The target is a plasmid stabilization system protein from Burkholderiales: MKTVFLDPVRQDLQDFRRYVINKFGGTAWKATRDKIADAVADIEASPRKGATPPELVDFRMTGYYEVVSGTNRIIYKVDDDTIYVHLVVDTRSDLEDILARRLFRI

The starting design is a 92-residue minibinder: SRRRPNSLDYSARRRGGVVYLTVTLVYRGRTLTVRARAPDDGPLTITVSIDGRRVSARRRGRNLVVRVARRDVDINLDYLDLLIAAPRRRLR

Structure prediction before any mutation:
Amino acid sequence: MKTVFLDPVRQDLQDFRRYVINKFGGTAWKATRDKIADAVADIEASPRKGATPPELVDFRMTGYYEVVSGTNRIIYKVDDDTIYVHLVVDTRSDLEDILARRLFRI
Amino acid sequence: SRRRPNSLDYSARRRGGVVYLTVTLVYRGRTLTVRARAPDDGPLTITVSIDGRRVSARRRGRNLVVRVARRDVDINLDYLDLLIAAPRRRLR
Repeated sequence: MKTVFLDPVRQDLQDFRRYVINKFGGTAWKATRDKIADAVADIEASPRKGATPPELVDFRMTGYYEVVSGTNRIIYKVDDDTIYVHLVVDTRSDLEDILARRLFRI
Repeated sequence: SRRRPNSLDYSARRRGGVVYLTVTLVYRGRTLTVRARAPDDGPLTITVSIDGRRVSARRRGRNLVVRVARRDVDINLDYLDLLIAAPRRRLR
């Protein structure tokens, strides 16, 4: 299995890193990064063991999964032997609002 | 530096086995609107408008690309699919 972070996610992680380092310091960021990396490794080991995001239950879209890592939801799609990470977002965030904001890339 | 925030709004409804989604972005003084019609049993239809006028979009991989005020704006089809699906627990 290989993992691809979509470009909006890469940008969001860079912004998140900057925020965490500025607010809480480099040690806090390293801990957060390591938790995300561990979650990705778990996903690669068992991609289809993740839950279906509650927002997507009973929709025709198959292959979307989520895992929770600390306060982060990792929402990904499994397509053949590739894992596409679509979102890494805070568990308390409004998913619909985030998706609407991610729709446009400028 | 000073920045004007872009305005973004969306609405979704489900009616007769079809999800209707409208997402509107105000960008550089123009109003870009994406409308999606997503029937349970049929193909997704996407219409893009600028200032109320329908425009053509180019397909580039998983994105539609639209020119708005001399700038390219990408519309990510994967996020559109997720956004169409996400309101289902609120909609009937």

The site centers on the target's last helix and the tail beyond it. The binder's sheet gathers around target L103, F104 and I106, while binder D74 and N76 form backbone hydrogen bonds with target R105 and L103. The binder's helix lies across a neighboring surface that includes target L56, Y64, H86, E96 and L99. Every structure and every effect on binding here is computed by prediction, and none is measured. All edits are to the binder, and the starting design is the first running best.

## Round 1: positions 32 and 82

Here is the call for L32→Y with L82→V: predicted binding is sharply down. Binder L32 rests against target F104, and L82 sits among target L56, M61, Y64, H86 and L99. Valine may underfill that pocket, or tyrosine may crowd the tail, but the variant cannot be placed reliably enough to tell.

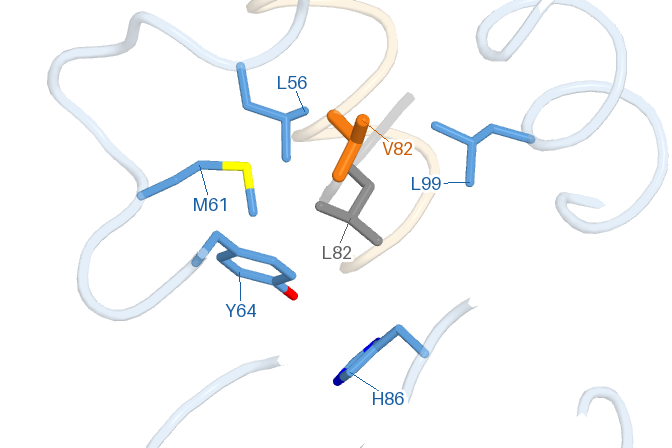
L82→V beside target L56, M61, Y64, H86 and L99, with the old side chain gray, the new one orange and target residues blue. These views use one predicted model apiece and draw its polar contacts as dashes; some don't hold up in repeat predictions, and the text doesn't count them.

## Round 2: positions 62 and 82

Benchmarked against the running best, the R62→F, L82→K variant ranks far lower for predicted binding. Binder R62 only grazes target D79 and Y84, so suspicion falls on the lysine, which would bring a charge into the largely nonpolar pocket around L82. With no trustworthy model of the new complex, that remains an inference.

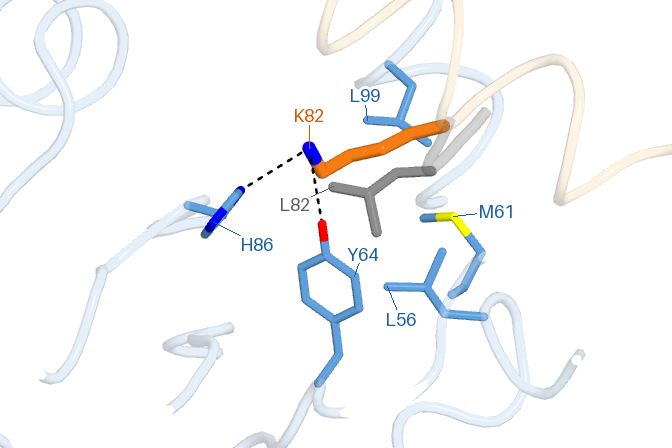
L82→K with target L56, M61, Y64, H86 and L99.

## Round 3: positions 23 and 79

For V23→L with Y79→L, the predicted outcome is a loss of affinity. Binder L23 keeps target L103 and F104 and adds A100. Binder L79 retains most of the tyrosine's neighbors and gains target L103, but loses both the packing against target H86 and the hydrogen bond to its backbone. The added nonpolar contacts apparently do not compensate.

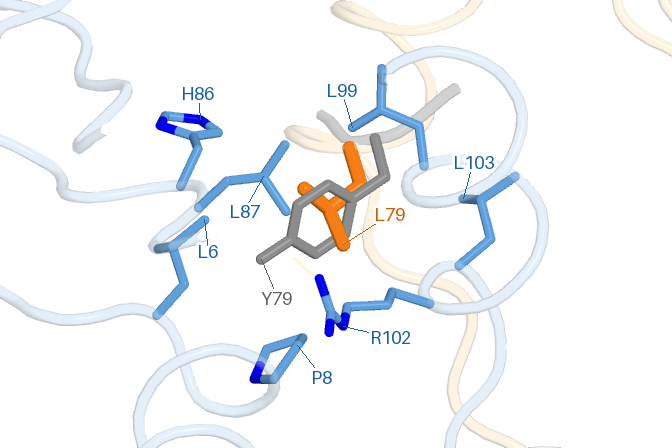
Y79→L among target P8, H86, L87, L99, R102 and L103.

## Round 4: positions 32 and 74

The call for L32→V with D74→A is that predicted binding is about flat, so neither edit is kept. The shorter V32 nearly lets go of target F104. Binder A74 stops packing against target R105 but preserves the backbone hydrogen bond, which needs no particular side chain. Both original side chains look fairly dispensable.

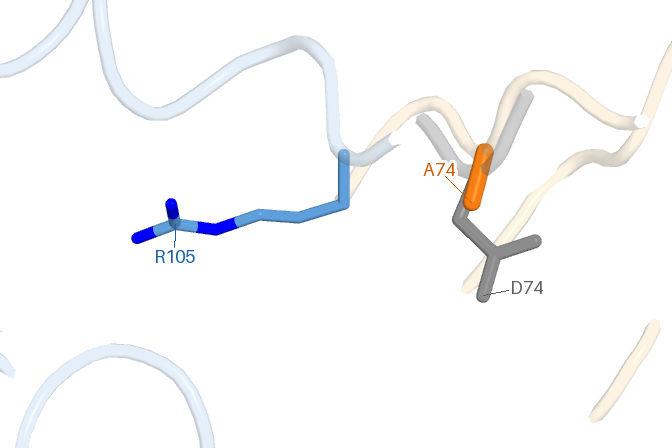
D74→A next to target R105.

## Round 5: positions 25 and 72

Against the running best, L25→M with D72→V ranks about equally for predicted binding and is not adopted. Methionine keeps target F104 and reaches I106, while position 72 skims target R105 and I106 with either side chain. Elsewhere, binder P87 loses target E96. The extra reach along the tail brings no evident net benefit.

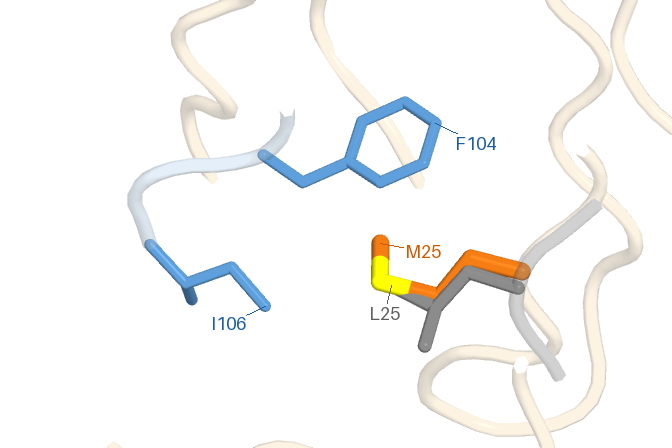
L25→M beside target F104 and I106.

## Round 6: positions 25 and 85

For L25→A with A85→P, the prediction is a large loss of affinity. Originally L25 meets target F104, and A85 lies against target L56, F59 and M61. The variant has no dependable pose, but alanine would remove packing at the tail, and proline, lacking an amide hydrogen, could distort the binder's helix.

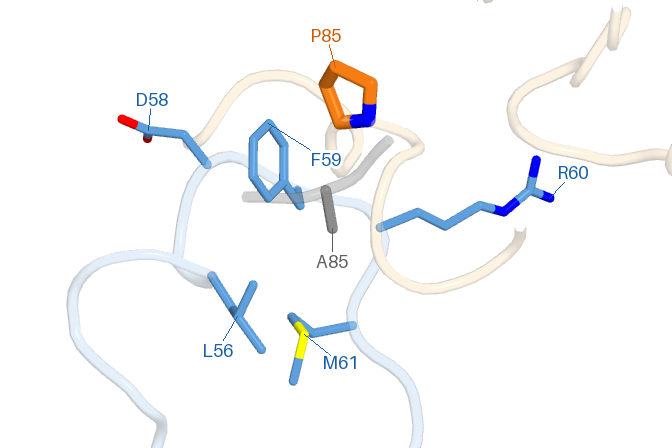
A85→P near target L56, F59 and M61.

## Round 7: positions 32 and 79

The call on L32→V with Y79→F: predicted binding is down. Valine again draws back from target F104. Phenylalanine keeps target P8, L87, L99 and R102 but loses the packing and hydrogen bond with H86, and binder P87 leaves target E96. Since V32 is tolerated in round 4, the missing tyrosine hydroxyl is the likelier cause.

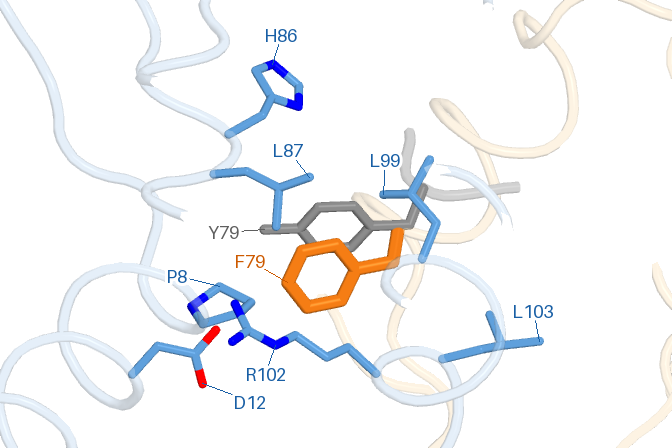
Y79→F among target P8, H86, L87, L99 and R102.

## Round 8: positions 78 and 80

Set beside the running best, D78→V with L80→A ranks lower for predicted binding. Position 78 still touches target H86, but A80 scarcely reaches target L103, against which the leucine packs. Binder D81 and P87 also lose target M61 and E96, respectively. The helix may be seated less well, though either edit could be responsible.

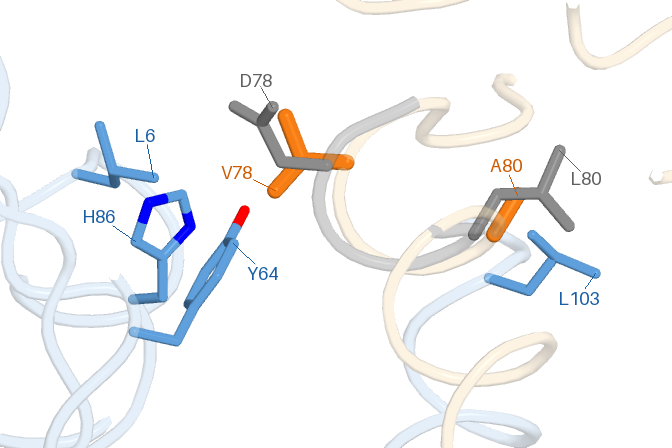
D78→V and L80→A with target L6, Y64, H86 and L103.

## Round 9: positions 62 and 83

With R62→A and L83→Y, the expected outcome is a loss of affinity. Binder R62 is peripheral, whereas L83 fits against E96, L99 and A100 on the target's helix. Tyrosine may be too bulky between the two helices, but the new pose is too uncertain to confirm it.

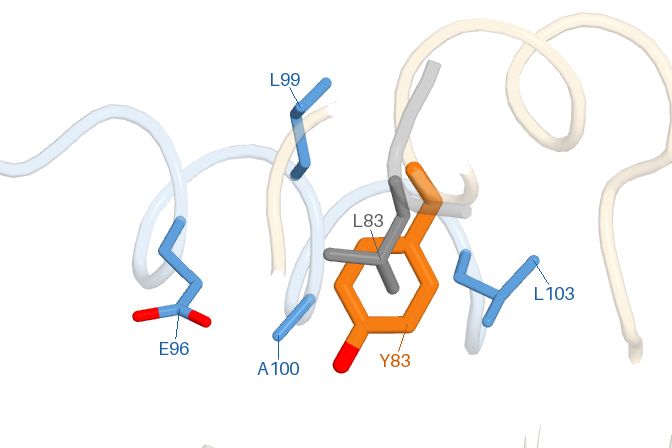
L83→Y against target E96, L99, A100 and L103.

## Round 10: positions 38 and 76

Here is the call for A38→V with N76→S: predicted binding is sharply up, and this becomes the running best. Local contacts do not explain it. Position 38 has no consistent target contact before or after, and S76 makes the same backbone hydrogen bond to target L103 as N76.

The gains appear elsewhere, with binder V23 reaching target A100, V34 reaching target L103, and Y79 reaching target L6. Valine favors strands and may steady the sheet, while serine may ease the transition into the helix. Neither edit is tested alone.

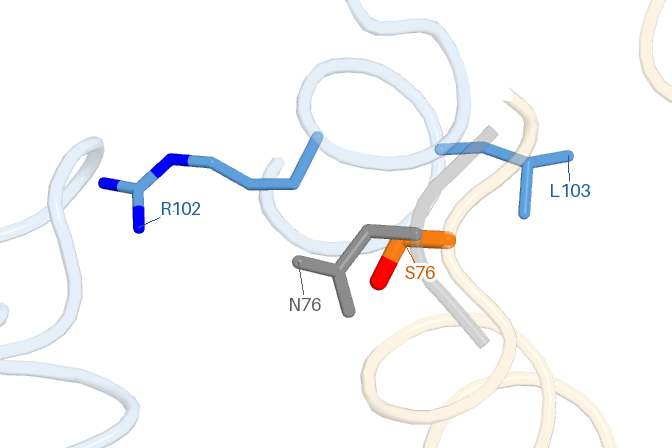
N76→S beside target R102 and L103.

## Round 11: positions 32 and 86

Benchmarked against the running best, L32→T with A86→V ranks higher for predicted binding, and both edits carry forward. Threonine, which suits a strand, maintains contact with target F104. Where binder A86 only brushes the surface, V86 packs against target E55, L95, E96 and L99. Filling that space plausibly explains the gain, though T32 may contribute. Meanwhile, binder D78 shifts from target H86 to L6, and binder V73 loses target F104.

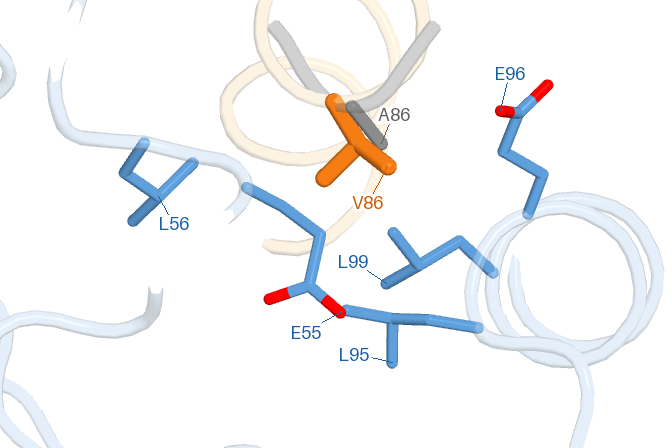
A86→V among target E55, L56, L95, E96 and L99.

## Round 12: positions 25 and 90

For L25→V with R90→M, the predicted outcome is a large loss of affinity. In the running best, L25 spans target F104 and I106, but valine reaches only F104. Neutral methionine gives up R90's salt bridge to target E96 and finds no lasting partner. Either loss could matter, and new backbone hydrogen bonds from binder P39 and G42 to target R60 do not rescue the design.

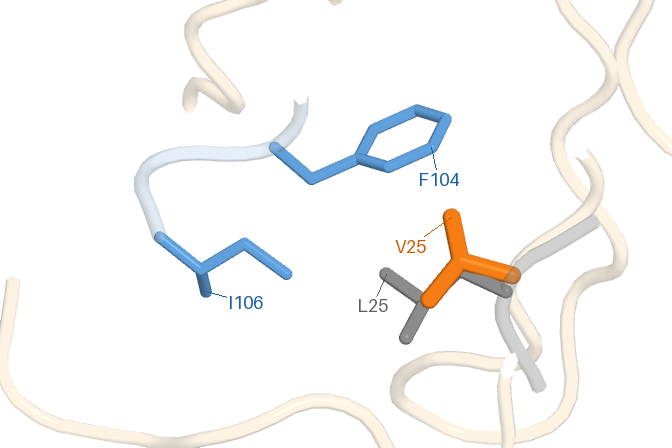
L25→V beside target F104 and I106.

## Round 13: positions 74 and 79

The call for D74→V with Y79→F is that predicted binding is down. Valine preserves both the packing and the backbone bond with target R105. Phenylalanine still touches target H86 this time, but cannot hydrogen-bond to its backbone and no longer reaches target L6. Binder L8 also loses target F104. As in round 7, the evidence points toward the hydroxyl.

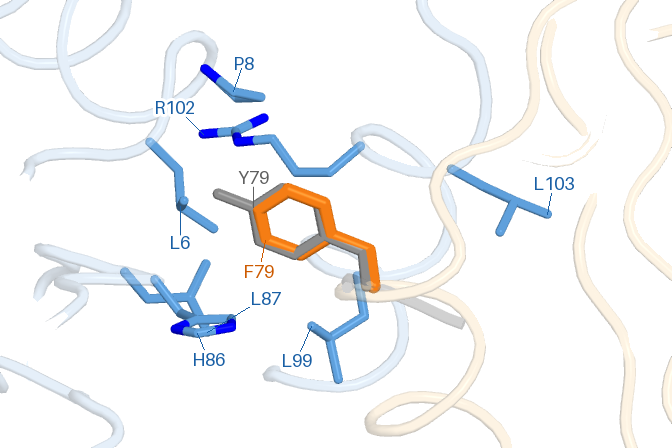
Y79→F with target L6, P8, H86, L87, L99 and R102.

## Round 14: positions 78 and 87

Compared with the running best, D78→W with P87→H ranks lower for predicted binding. Tryptophan keeps target L6 and spreads onto K77, Y84 and H86. However, binder H87 hardly meets target E96, where the proline packs, and binder Y10 loses its hydrogen bond to E96 while picking up target D97. Disturbance around that glutamate may outweigh the tryptophan's broader footprint.

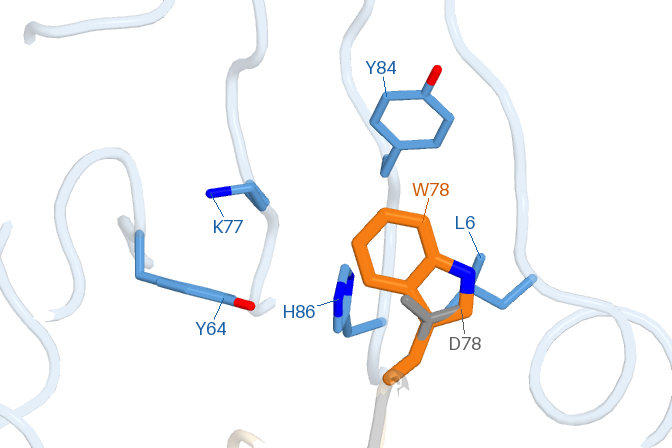
D78→W near target L6, K77, Y84 and H86.

## Round 15: positions 82 and 88

For L82→I with R88→I, the computed outcome is a large loss of affinity. The contacts offer little explanation: I82 keeps target L56, Y64, H86 and L99, I88 keeps target F59, and binder D78 merely trades target L6 for H86. Two additional β-branched residues may strain the helix, or the pocket may prefer leucine's shape, which would also fit rounds 1 and 2.

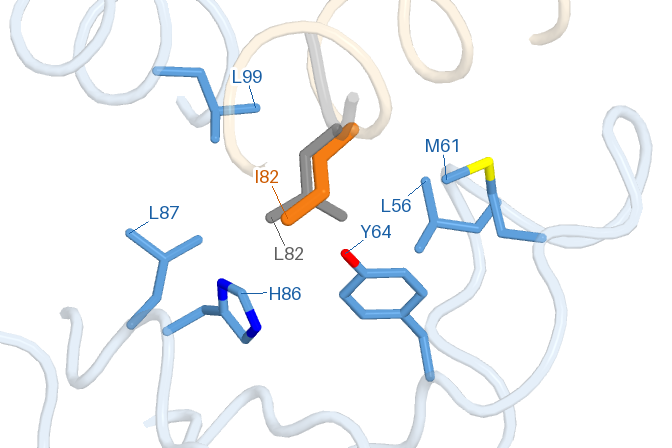
L82→I among target L56, Y64, H86 and L99.

## Round 16: positions 76 and 79

The call on S76→N with Y79→F: predicted binding is sharply down. The restored asparagine keeps the backbone bond to target L103, while F79 loses target L6, P8 and the hydrogen bond to H86. The drop exceeds those of the other Y79→F variants, suggesting that serine contributes to the gain in round 10, although the accompanying edits differ.

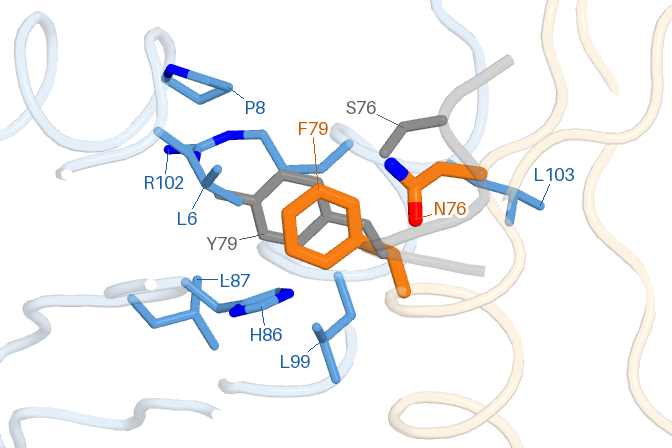
Y79→F and S76→N with target L6, P8, H86, R102 and L103.

## The resulting design

The overall best is the round 11 design, which carries L32→T, A38→V, N76→S and A86→V. Its interface is modelled with confidence, and it ranks far above the start for predicted binding.

Its sequence is: SRRRPNSLDYSARRRGGVVYLTVTLVYRGRTTTVRARVPDDGPLTITVSIDGRRVSARRRGRNLVVRVARRDVDISLDYLDLLIAVPRRRLR

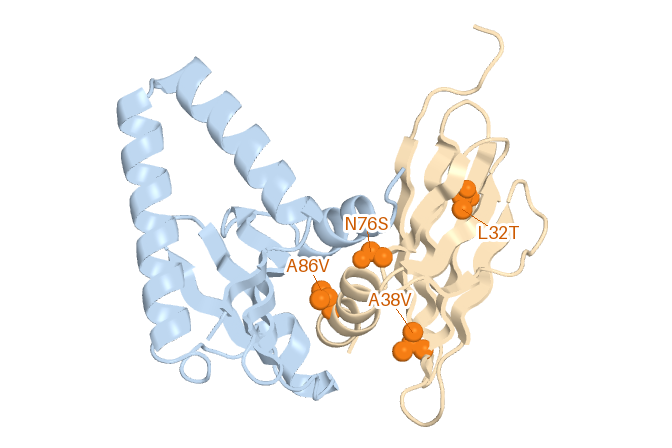
The whole final complex, with the target pale blue, the binder pale orange and side chains that differ from the start as orange spheres.

## What this target wants

The predictions favor a binder helix with closely fitted side chains. Tyrosine at 79 combines ring packing with a hydrogen bond to the backbone of target H86. Leucine at 82 fills the pocket lined by target L56, Y64, H86 and L99, and leucines at 80 and 83 meet the target's last helix. Alanine suits 85, valine fills the space at 86, and R90 pairs with target E96, which also accepts a hydrogen bond from binder Y10.

Along the target's tail, they favor nonpolar cover for L103, F104 and I106, supplied by binder residues including L8, V23, L25, V34 and I75, together with backbone pairing at 74 and 76. Serine at 76 is favored in combination with valine at 38, while positions 32 and 74 appear to accept smaller side chains.

Because the edits come in pairs, each single-position preference is an inference. On that footing, the predictions argue against removing the hydroxyl at 79, putting charge or β-branching at 82, shortening 25 or 80, enlarging 83, placing proline at 85 or neutralizing 90. Added contacts bring no predicted gain in the variants that also give up a polar link to target H86 or E96.